# Varying a minibinder against thioredoxin

The target is thioredoxin from the Bacteroidota/Chlorobiota group.

Target sequence: MKNFRDLKNSNTPLLVDFWADWCQPCKMMQPILKEVKHHFGDKVNIIKVNVDKNQVAAGRYMIQNIPTIMIFKNGNTVFKQAGVMQSASLINELNKHIL

Starting binder sequence: DHYVDFPSKETQKEFLELSEKKYPEFAKEAKKIIKKWGKKYSEDEVRQKIGNLIEKYSSKDEKFFGDLLDRFIVPFEIVN

Here is the predicted structure of the unmutated complex.
């Protein structure tokens, strides 16, 4: 069973979307994340973390606004940005880390 | 949809064994919280209380307790 620790430490980039049910802009991210996943296939991992179900993790990663996108590779935070991001922007960012 | 299933006996056993080996005082407190699952505490309450306990102890060993949180406490949904 894969867990957040193992995904974060993988050489495969991990994109994390921090969201909540009360956040209407967050709902725009679901189709965007599906497009990005379709584009990269197994070259990236994409997950969503609900901040209401994990307030401790939200605090630990200093999530102050949602949606927030983080990218991890090899245990390092390589990208963090609050606000909705379009699929082209996410694809550009992830391409920096595929190698 | 893919969550760490903290109430499972297998997950609790692994969590507590790792914790008792290195920080038995933390493990004692965590076990008290887990024993209240299904009685006083829902699954979400247990997860949050264990998460808060992890943060209380984090200064003693930030890597160990950070790994515990990420490994056992962070639920997530996989995008396919």

All structures and outcomes here are computed predictions rather than measurements, so real binding may differ.

## 1. Val79 to Lys

Mutating Val79 to Lys, in the binder's C-terminal strand, lowers predicted affinity relative to the starting design. Valine lies against target Leu33, Lys34, Ile46 and Lys48. Lysine keeps the Ile46 contact, including a backbone hydrogen bond, and adds a hydrogen bond to target Gln30, but leaves the others. A positive charge may be unwelcome among these hydrophobic residues and lysines. The starting design remains the template, the best design so far, on which each variant is built.

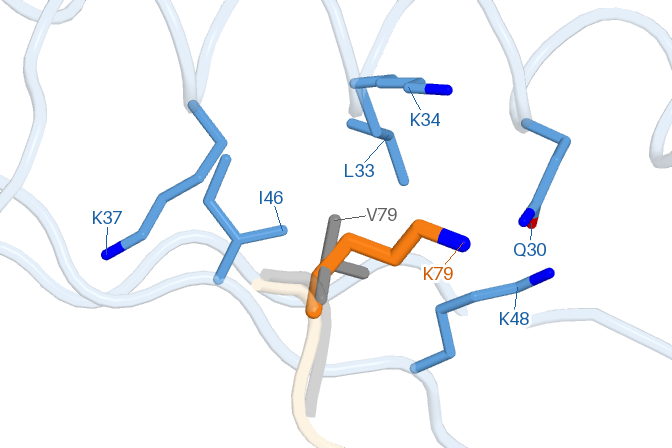
Binder Val79 to Lys, with the old side chain in gray, the new in orange, and target residues including Gln30, Leu33, Lys34 and Ile46 in blue. Dashes in these pictures mark polar contacts in a single prediction; a bond that most other predictions lack is treated as absent in the text.

## 2. Glu77 to Val

Changing Glu77 to Val, in the same binder strand, leaves predicted affinity about level. Both residues form a backbone hydrogen bond with Lys48 in a target strand. Such pairing uses main-chain atoms, which probably explains why very different side chains serve equally well. The template keeps glutamate.

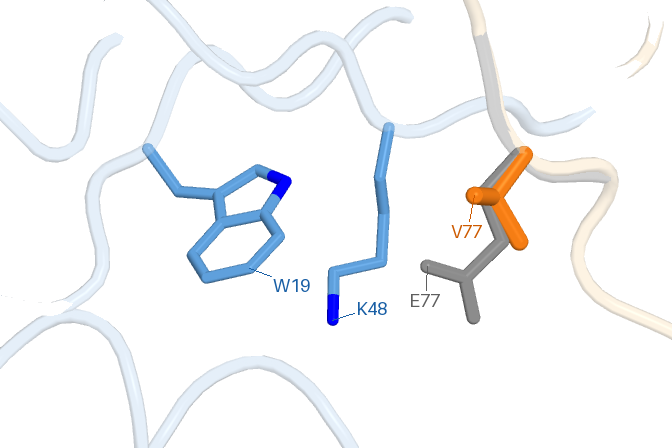
Binder Glu77 to Val, with target Trp19 and Lys48.

## 3. Val79 to Glu

The variant carrying Val79 to Glu comes out behind in the prediction. Glutamate retains contact with target Leu33, Lys34 and Ile46, keeps the backbone bond and gains a hydrogen bond to Gln30. It loses target Lys48, and elsewhere binder Asp67 loses its salt bridge to target Arg5. Since both charges fare worse here, the cost may lie in drawing a charged group out of water onto a partly hydrophobic patch. Valine stays.

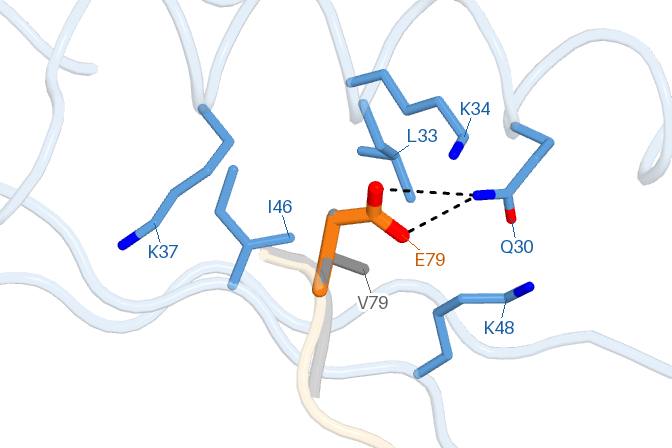
Binder Val79 to Glu, near target Gln30, Leu33, Lys34, Ile46 and Lys48.

## 4. Leu69 to Pro

With Leu69 to Pro in its fourth helix, the binder is far less likely to bind, by the model. Leucine makes a hydrophobic contact with target Val56, whereas the variant cannot be placed reliably on the target. Proline lacks the amide hydrogen that helical bonding needs, so it plausibly distorts the helix as well as removing that contact. The mutation is discarded.

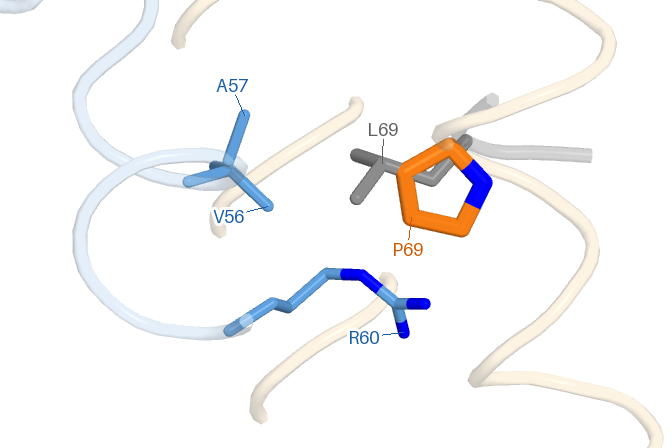
Binder Leu69 to Pro, with target Val56, Ala57 and Arg60.

## 5. Asp67 to Gln

Predicted affinity hardly moves with Asp67 to Gln, also in the binder's fourth helix. Glutamine still rests against target Arg5 but, being neutral, cannot make aspartate's salt bridge. That charge pair seems to contribute little, as is common where water competes for both partners. The template is unchanged.

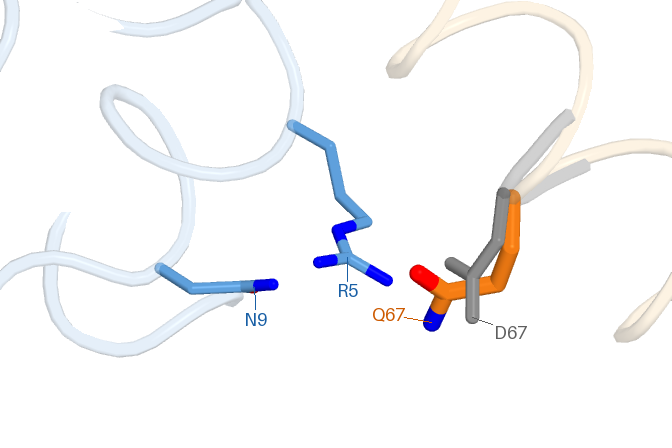
Binder Asp67 to Gln, with target Arg5 and Asn9.

## 6. Gly51 to Ala

Mutating Gly51 to Ala, in the binder's third helix, raises predicted affinity. Glycine only grazes target Val56, while alanine's methyl group settles against it. Binder Leu69 also gains contact with target Ala57, although the salt bridge from binder Asp67 to target Arg5 disappears. The methyl probably fills a small hydrophobic gap, and alanine's greater preference for helices may help too. This variant becomes the template.

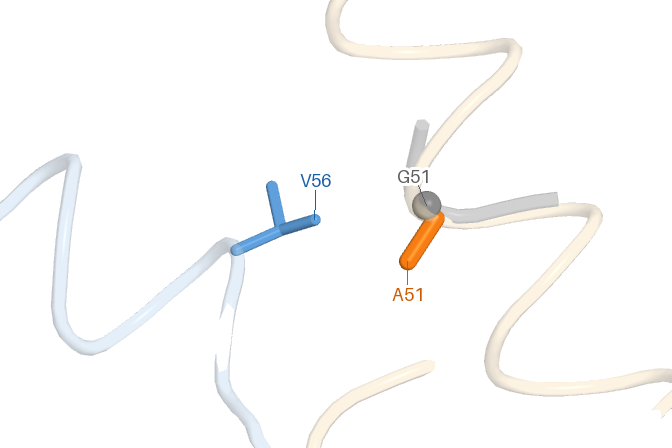
Binder Gly51 to Ala, beside target Val56.

## 7. Arg71 to Tyr

Arg71 to Tyr, in the binder's fourth helix, comes out behind the new template in the prediction. Arginine touches target Asn3 and Arg5, despite sharing the latter's charge. Tyrosine removes that repulsion and hydrogen bonds to Arg5, but gives up Asn3, which binder Thr11 now engages.

Elsewhere, binder Ala51 and Glu55 lose target Val56, binder Asp67 loses target Arg5, and binder Glu14 approaches the similarly charged target Asp6. These wider shifts may outweigh the local gain, and arginine is retained.

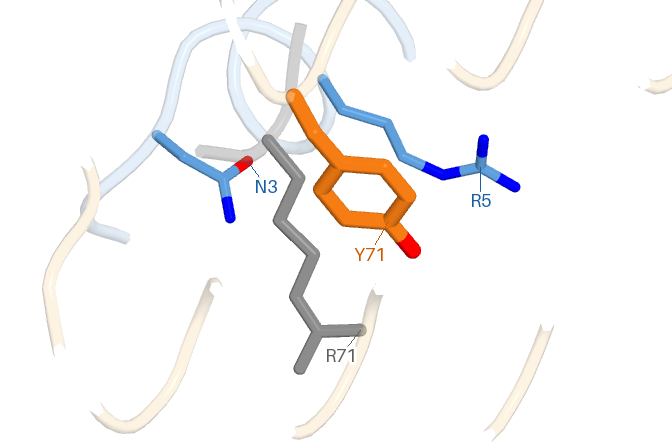
Binder Arg71 to Tyr, with target Asn3 and Arg5.

## 8. Ala51 to Tyr

When the mutation is Ala51 to Tyr, predicted affinity falls sharply. Tyrosine still meets target Val56, and binder Asp70 gains a salt bridge to target Arg60, but binder Leu69 loses target Ala57. These contacts alone do not explain so large a drop. Taken with the glycine result, it suggests a space that suits a methyl group and is too tight for an aromatic ring. Alanine stays.

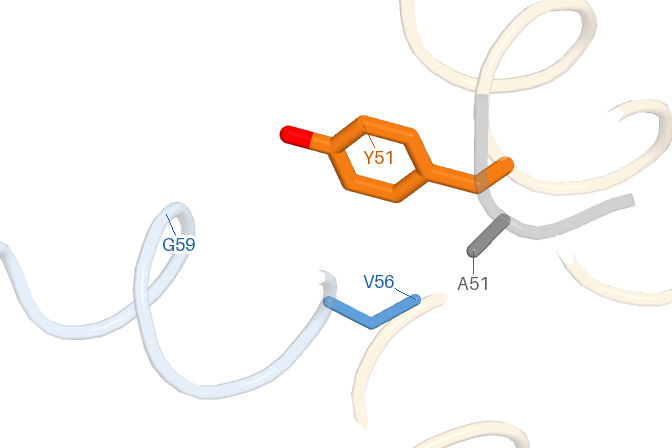
Binder Ala51 to Tyr, with target Val56 and Gly59.

## 9. Glu55 to Asp

Shortening Glu55 to Asp, in the binder's third helix, makes no clear difference to the prediction. Aspartate preserves both the negative charge and the contact with target Val56, so the extra methylene appears unnecessary. The template keeps glutamate.

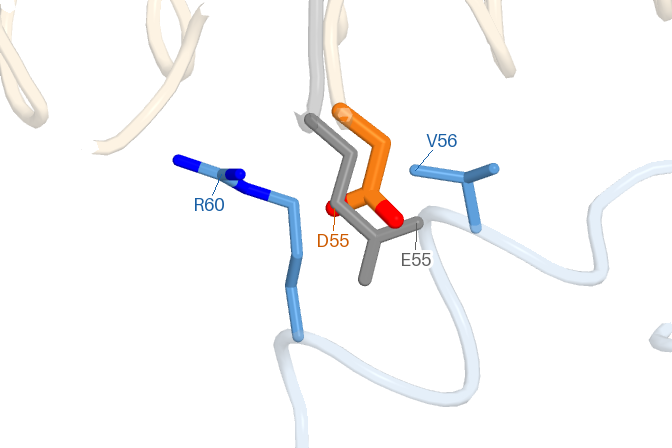
Binder Glu55 to Asp, with target Val56 and Arg60.

## 10. Asp70 to Ala

With Asp70 to Ala in the fourth helix, the binder is about as likely to bind, by the model. Alanine gives up a salt bridge to target Lys8 and a hydrogen bond to target Tyr61. It still nestles against target Phe4 and Arg5 and bonds to them backbone to backbone, which suggests that the main chain matters more here than the carboxylate. The mutation is not carried forward.

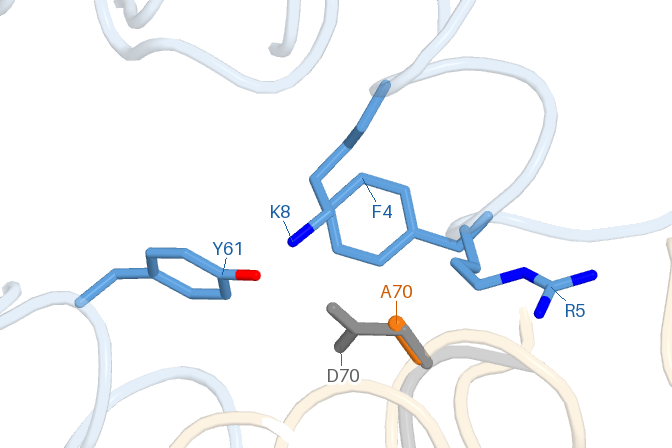
Binder Asp70 to Ala, with target Phe4, Arg5, Lys8 and Tyr61.

## 11. Gly66 to Asp

Changing Gly66 to Asp, in the binder's fourth helix, makes predicted affinity fall. Glycine scarcely reaches target Arg60, whereas aspartate lies against it and forms a salt bridge. Binder Leu69 also reaches Arg60, while binder Arg71 loses target Asn3. The contacts do not readily explain the decline, though stripping water from the carboxylate may cost more than the bridge returns. Glycine remains.

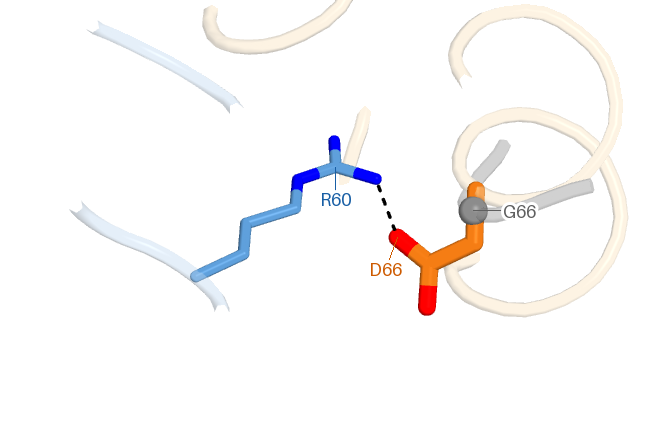
Binder Gly66 to Asp, beside target Arg60.

## 12. Phe76 to Leu

Phe76 to Leu, in the loop before the binder's strand, leaves the design less likely to bind, by the model. The phenyl ring spans target Asn3, Phe4, Leu7 and Ile47. Leucine no longer reaches Leu7, and neighboring binder Pro75 loses its backbone hydrogen bond to target Asn54. This largely hydrophobic patch seems to prefer the ring's reach and flat shape, and the template keeps phenylalanine.

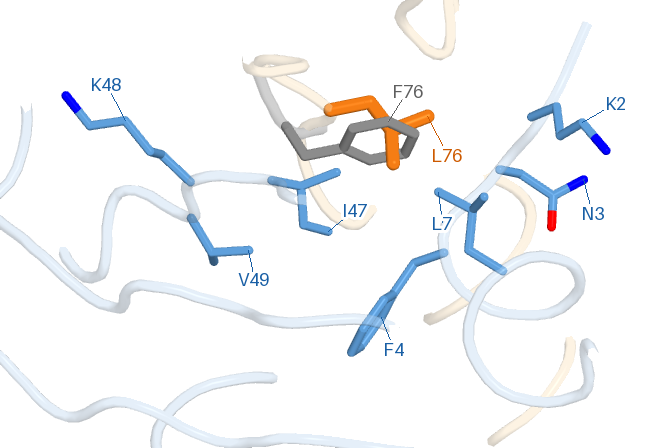
Binder Phe76 to Leu, among target residues including Asn3, Phe4, Leu7 and Ile47.

## 13. Asp70 to Ile

The Asp70 to Ile variant roughly ties with the template in the prediction. Like alanine, isoleucine keeps the backbone bonds and close contact with target Phe4 and Arg5 while dropping the polar links to Lys8 and Tyr61. Binder Arg71 also slips away from target Asn3. A branched hydrophobic side chain thus appears tolerable but offers no advantage, so aspartate stays.

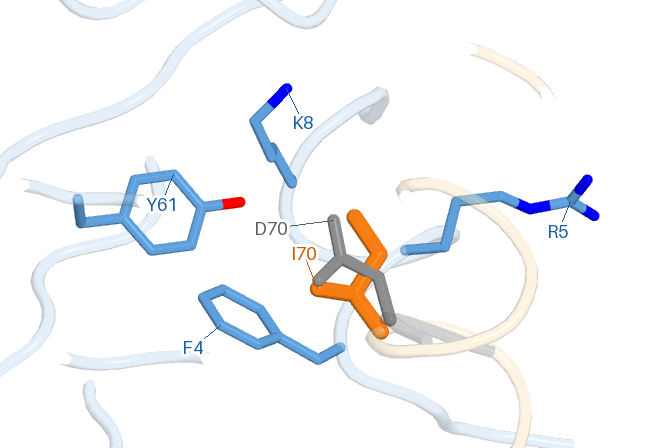
Binder Asp70 to Ile, with target Phe4, Arg5, Lys8 and Tyr61.

## 14. Pro75 to Arg

Pro75 to Arg, in the loop before the binder's strand, comes out ahead in the prediction. Arginine keeps the backbone hydrogen bond to target Asn54 but loses proline's snug fit against it. The gains appear in the binder's third helix, where Arg47 now hydrogen bonds to target Asn54, and Gln48 to the backbone of target Asp52.

The benefit therefore looks indirect: removing proline's rigid ring may let the binder settle better against this target loop. The template now carries Ala51 and Arg75.

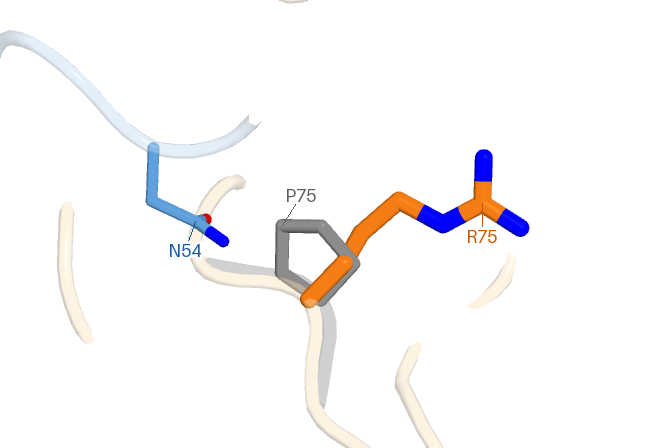
Binder Pro75 to Arg, beside target Asn54.

## 15. Val74 to Phe

Enlarging Val74 to Phe, in the same binder loop, lowers predicted affinity. Valine touches target Phe4, and the ring extends to Val49, Ala57 and Tyr61 as well. Binder Leu69 and Val79 gain contact with target Arg60 and Ile47, respectively. However, the newly acquired hydrogen bonds from binder Arg47 and Gln48 vanish. The added bulk may push the third helix off the target loop, at a cost the extra contact cannot repay. Valine is kept.

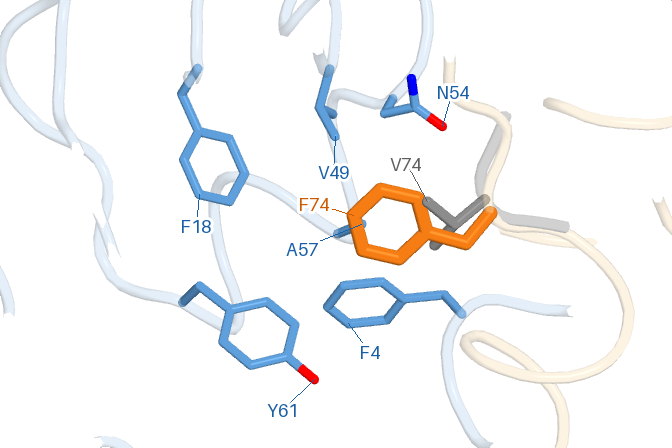
Binder Val74 to Phe, among target residues including Phe4, Val49, Ala57 and Tyr61.

## 16. Asp70 to Arg

Reversing a binder charge with Asp70 to Arg leaves predicted affinity essentially unchanged. Arginine loses aspartate's polar side-chain links and sits near the positive target residues Lys8 and Arg60, yet the backbone bonds and contact with target Phe4 and Arg5 persist. Again the main chain seems to be what counts. The template stays as it is.

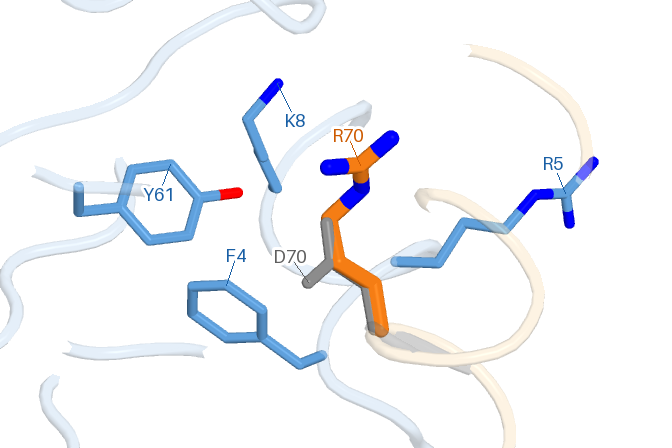
Binder Asp70 to Arg, with target Phe4, Arg5, Lys8 and Tyr61.

## 17. Asp70 to Tyr

A binder carrying Asp70 to Tyr is about as likely to bind as the template, by the model. Tyrosine preserves the hold on target Phe4 and Arg5 and trades aspartate's polar links for surface contact with Lys8, Arg60 and Tyr61. Binder Leu69 also meets target Arg60, while binder Glu62 loses its salt bridge to it. The broader footprint brings no evident benefit and is not adopted.

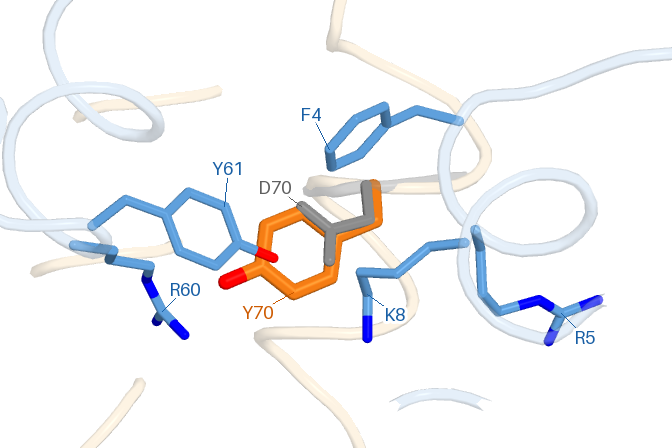
Binder Asp70 to Tyr, with target Phe4, Arg5, Lys8, Arg60 and Tyr61.

## 18. Val79 to Asn

Val79 to Asn comes out about even in the prediction. Asparagine keeps the backbone bond and contact with target Ile46 but leaves Leu33, Lys34 and Lys48, and binder Gln48 loses its bond to target Asp52. Valine's wider contacts therefore look dispensable. Charge becomes the likelier reason that lysine and glutamate fell behind, although they were tried on an earlier template. Valine stays.

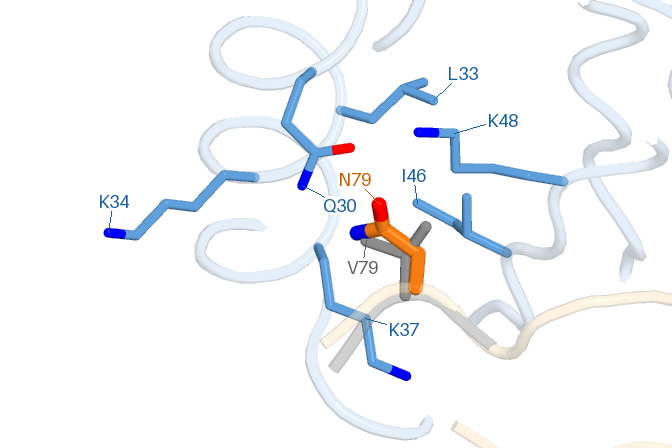
Binder Val79 to Asn, near target Leu33, Lys34, Ile46 and Lys48.

## What this target wants from a binder

The best design is variant 14, which combines Gly51 to Ala with Pro75 to Arg. It comes out far ahead of the starting design in the prediction, and its interface is modelled with confidence.

Final binder sequence: DHYVDFPSKETQKEFLELSEKKYPEFAKEAKKIIKKWGKKYSEDEVRQKIANLIEKYSSKDEKFFGDLLDRFIVRFEIVN

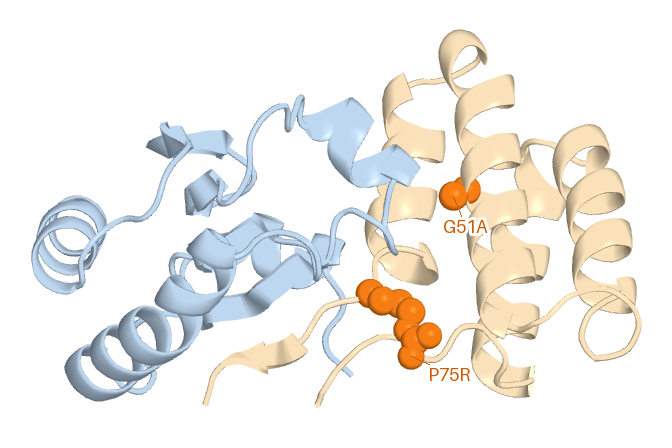
The whole final complex, with the target in pale blue, the binder in pale orange and the changed side chains, Ala51 and Arg75, as orange spheres.

The predictions favor hydrophobic side chains sized to their sites. On the binder, that means a small alanine at 51 against target Val56, leucine at 69 against target Val56 and Ala57, a compact valine at 74 beside target Phe4, and phenylalanine at 76 across target Phe4, Leu7 and Ile47. They also prefer arginine to tyrosine at 71, and arginine to proline at 75, where the change accompanies hydrogen bonds from binder Arg47 and Gln48 to the target loop spanning Asp52 to Asn54.

Binder positions 70, 77 and 79 appear to work mainly through backbone hydrogen bonds. Position 70 accepts every side chain tried, 77 takes glutamate or valine, and 79 does best with an uncharged residue. The salt bridges from binder positions 67 and 70 seem optional.

By these predictions, a binder should avoid proline at helical position 69, bulky rings at 51 or 74, aspartate at 66 and either charge at 79. An added contact is best judged together with whatever it displaces elsewhere in the interface.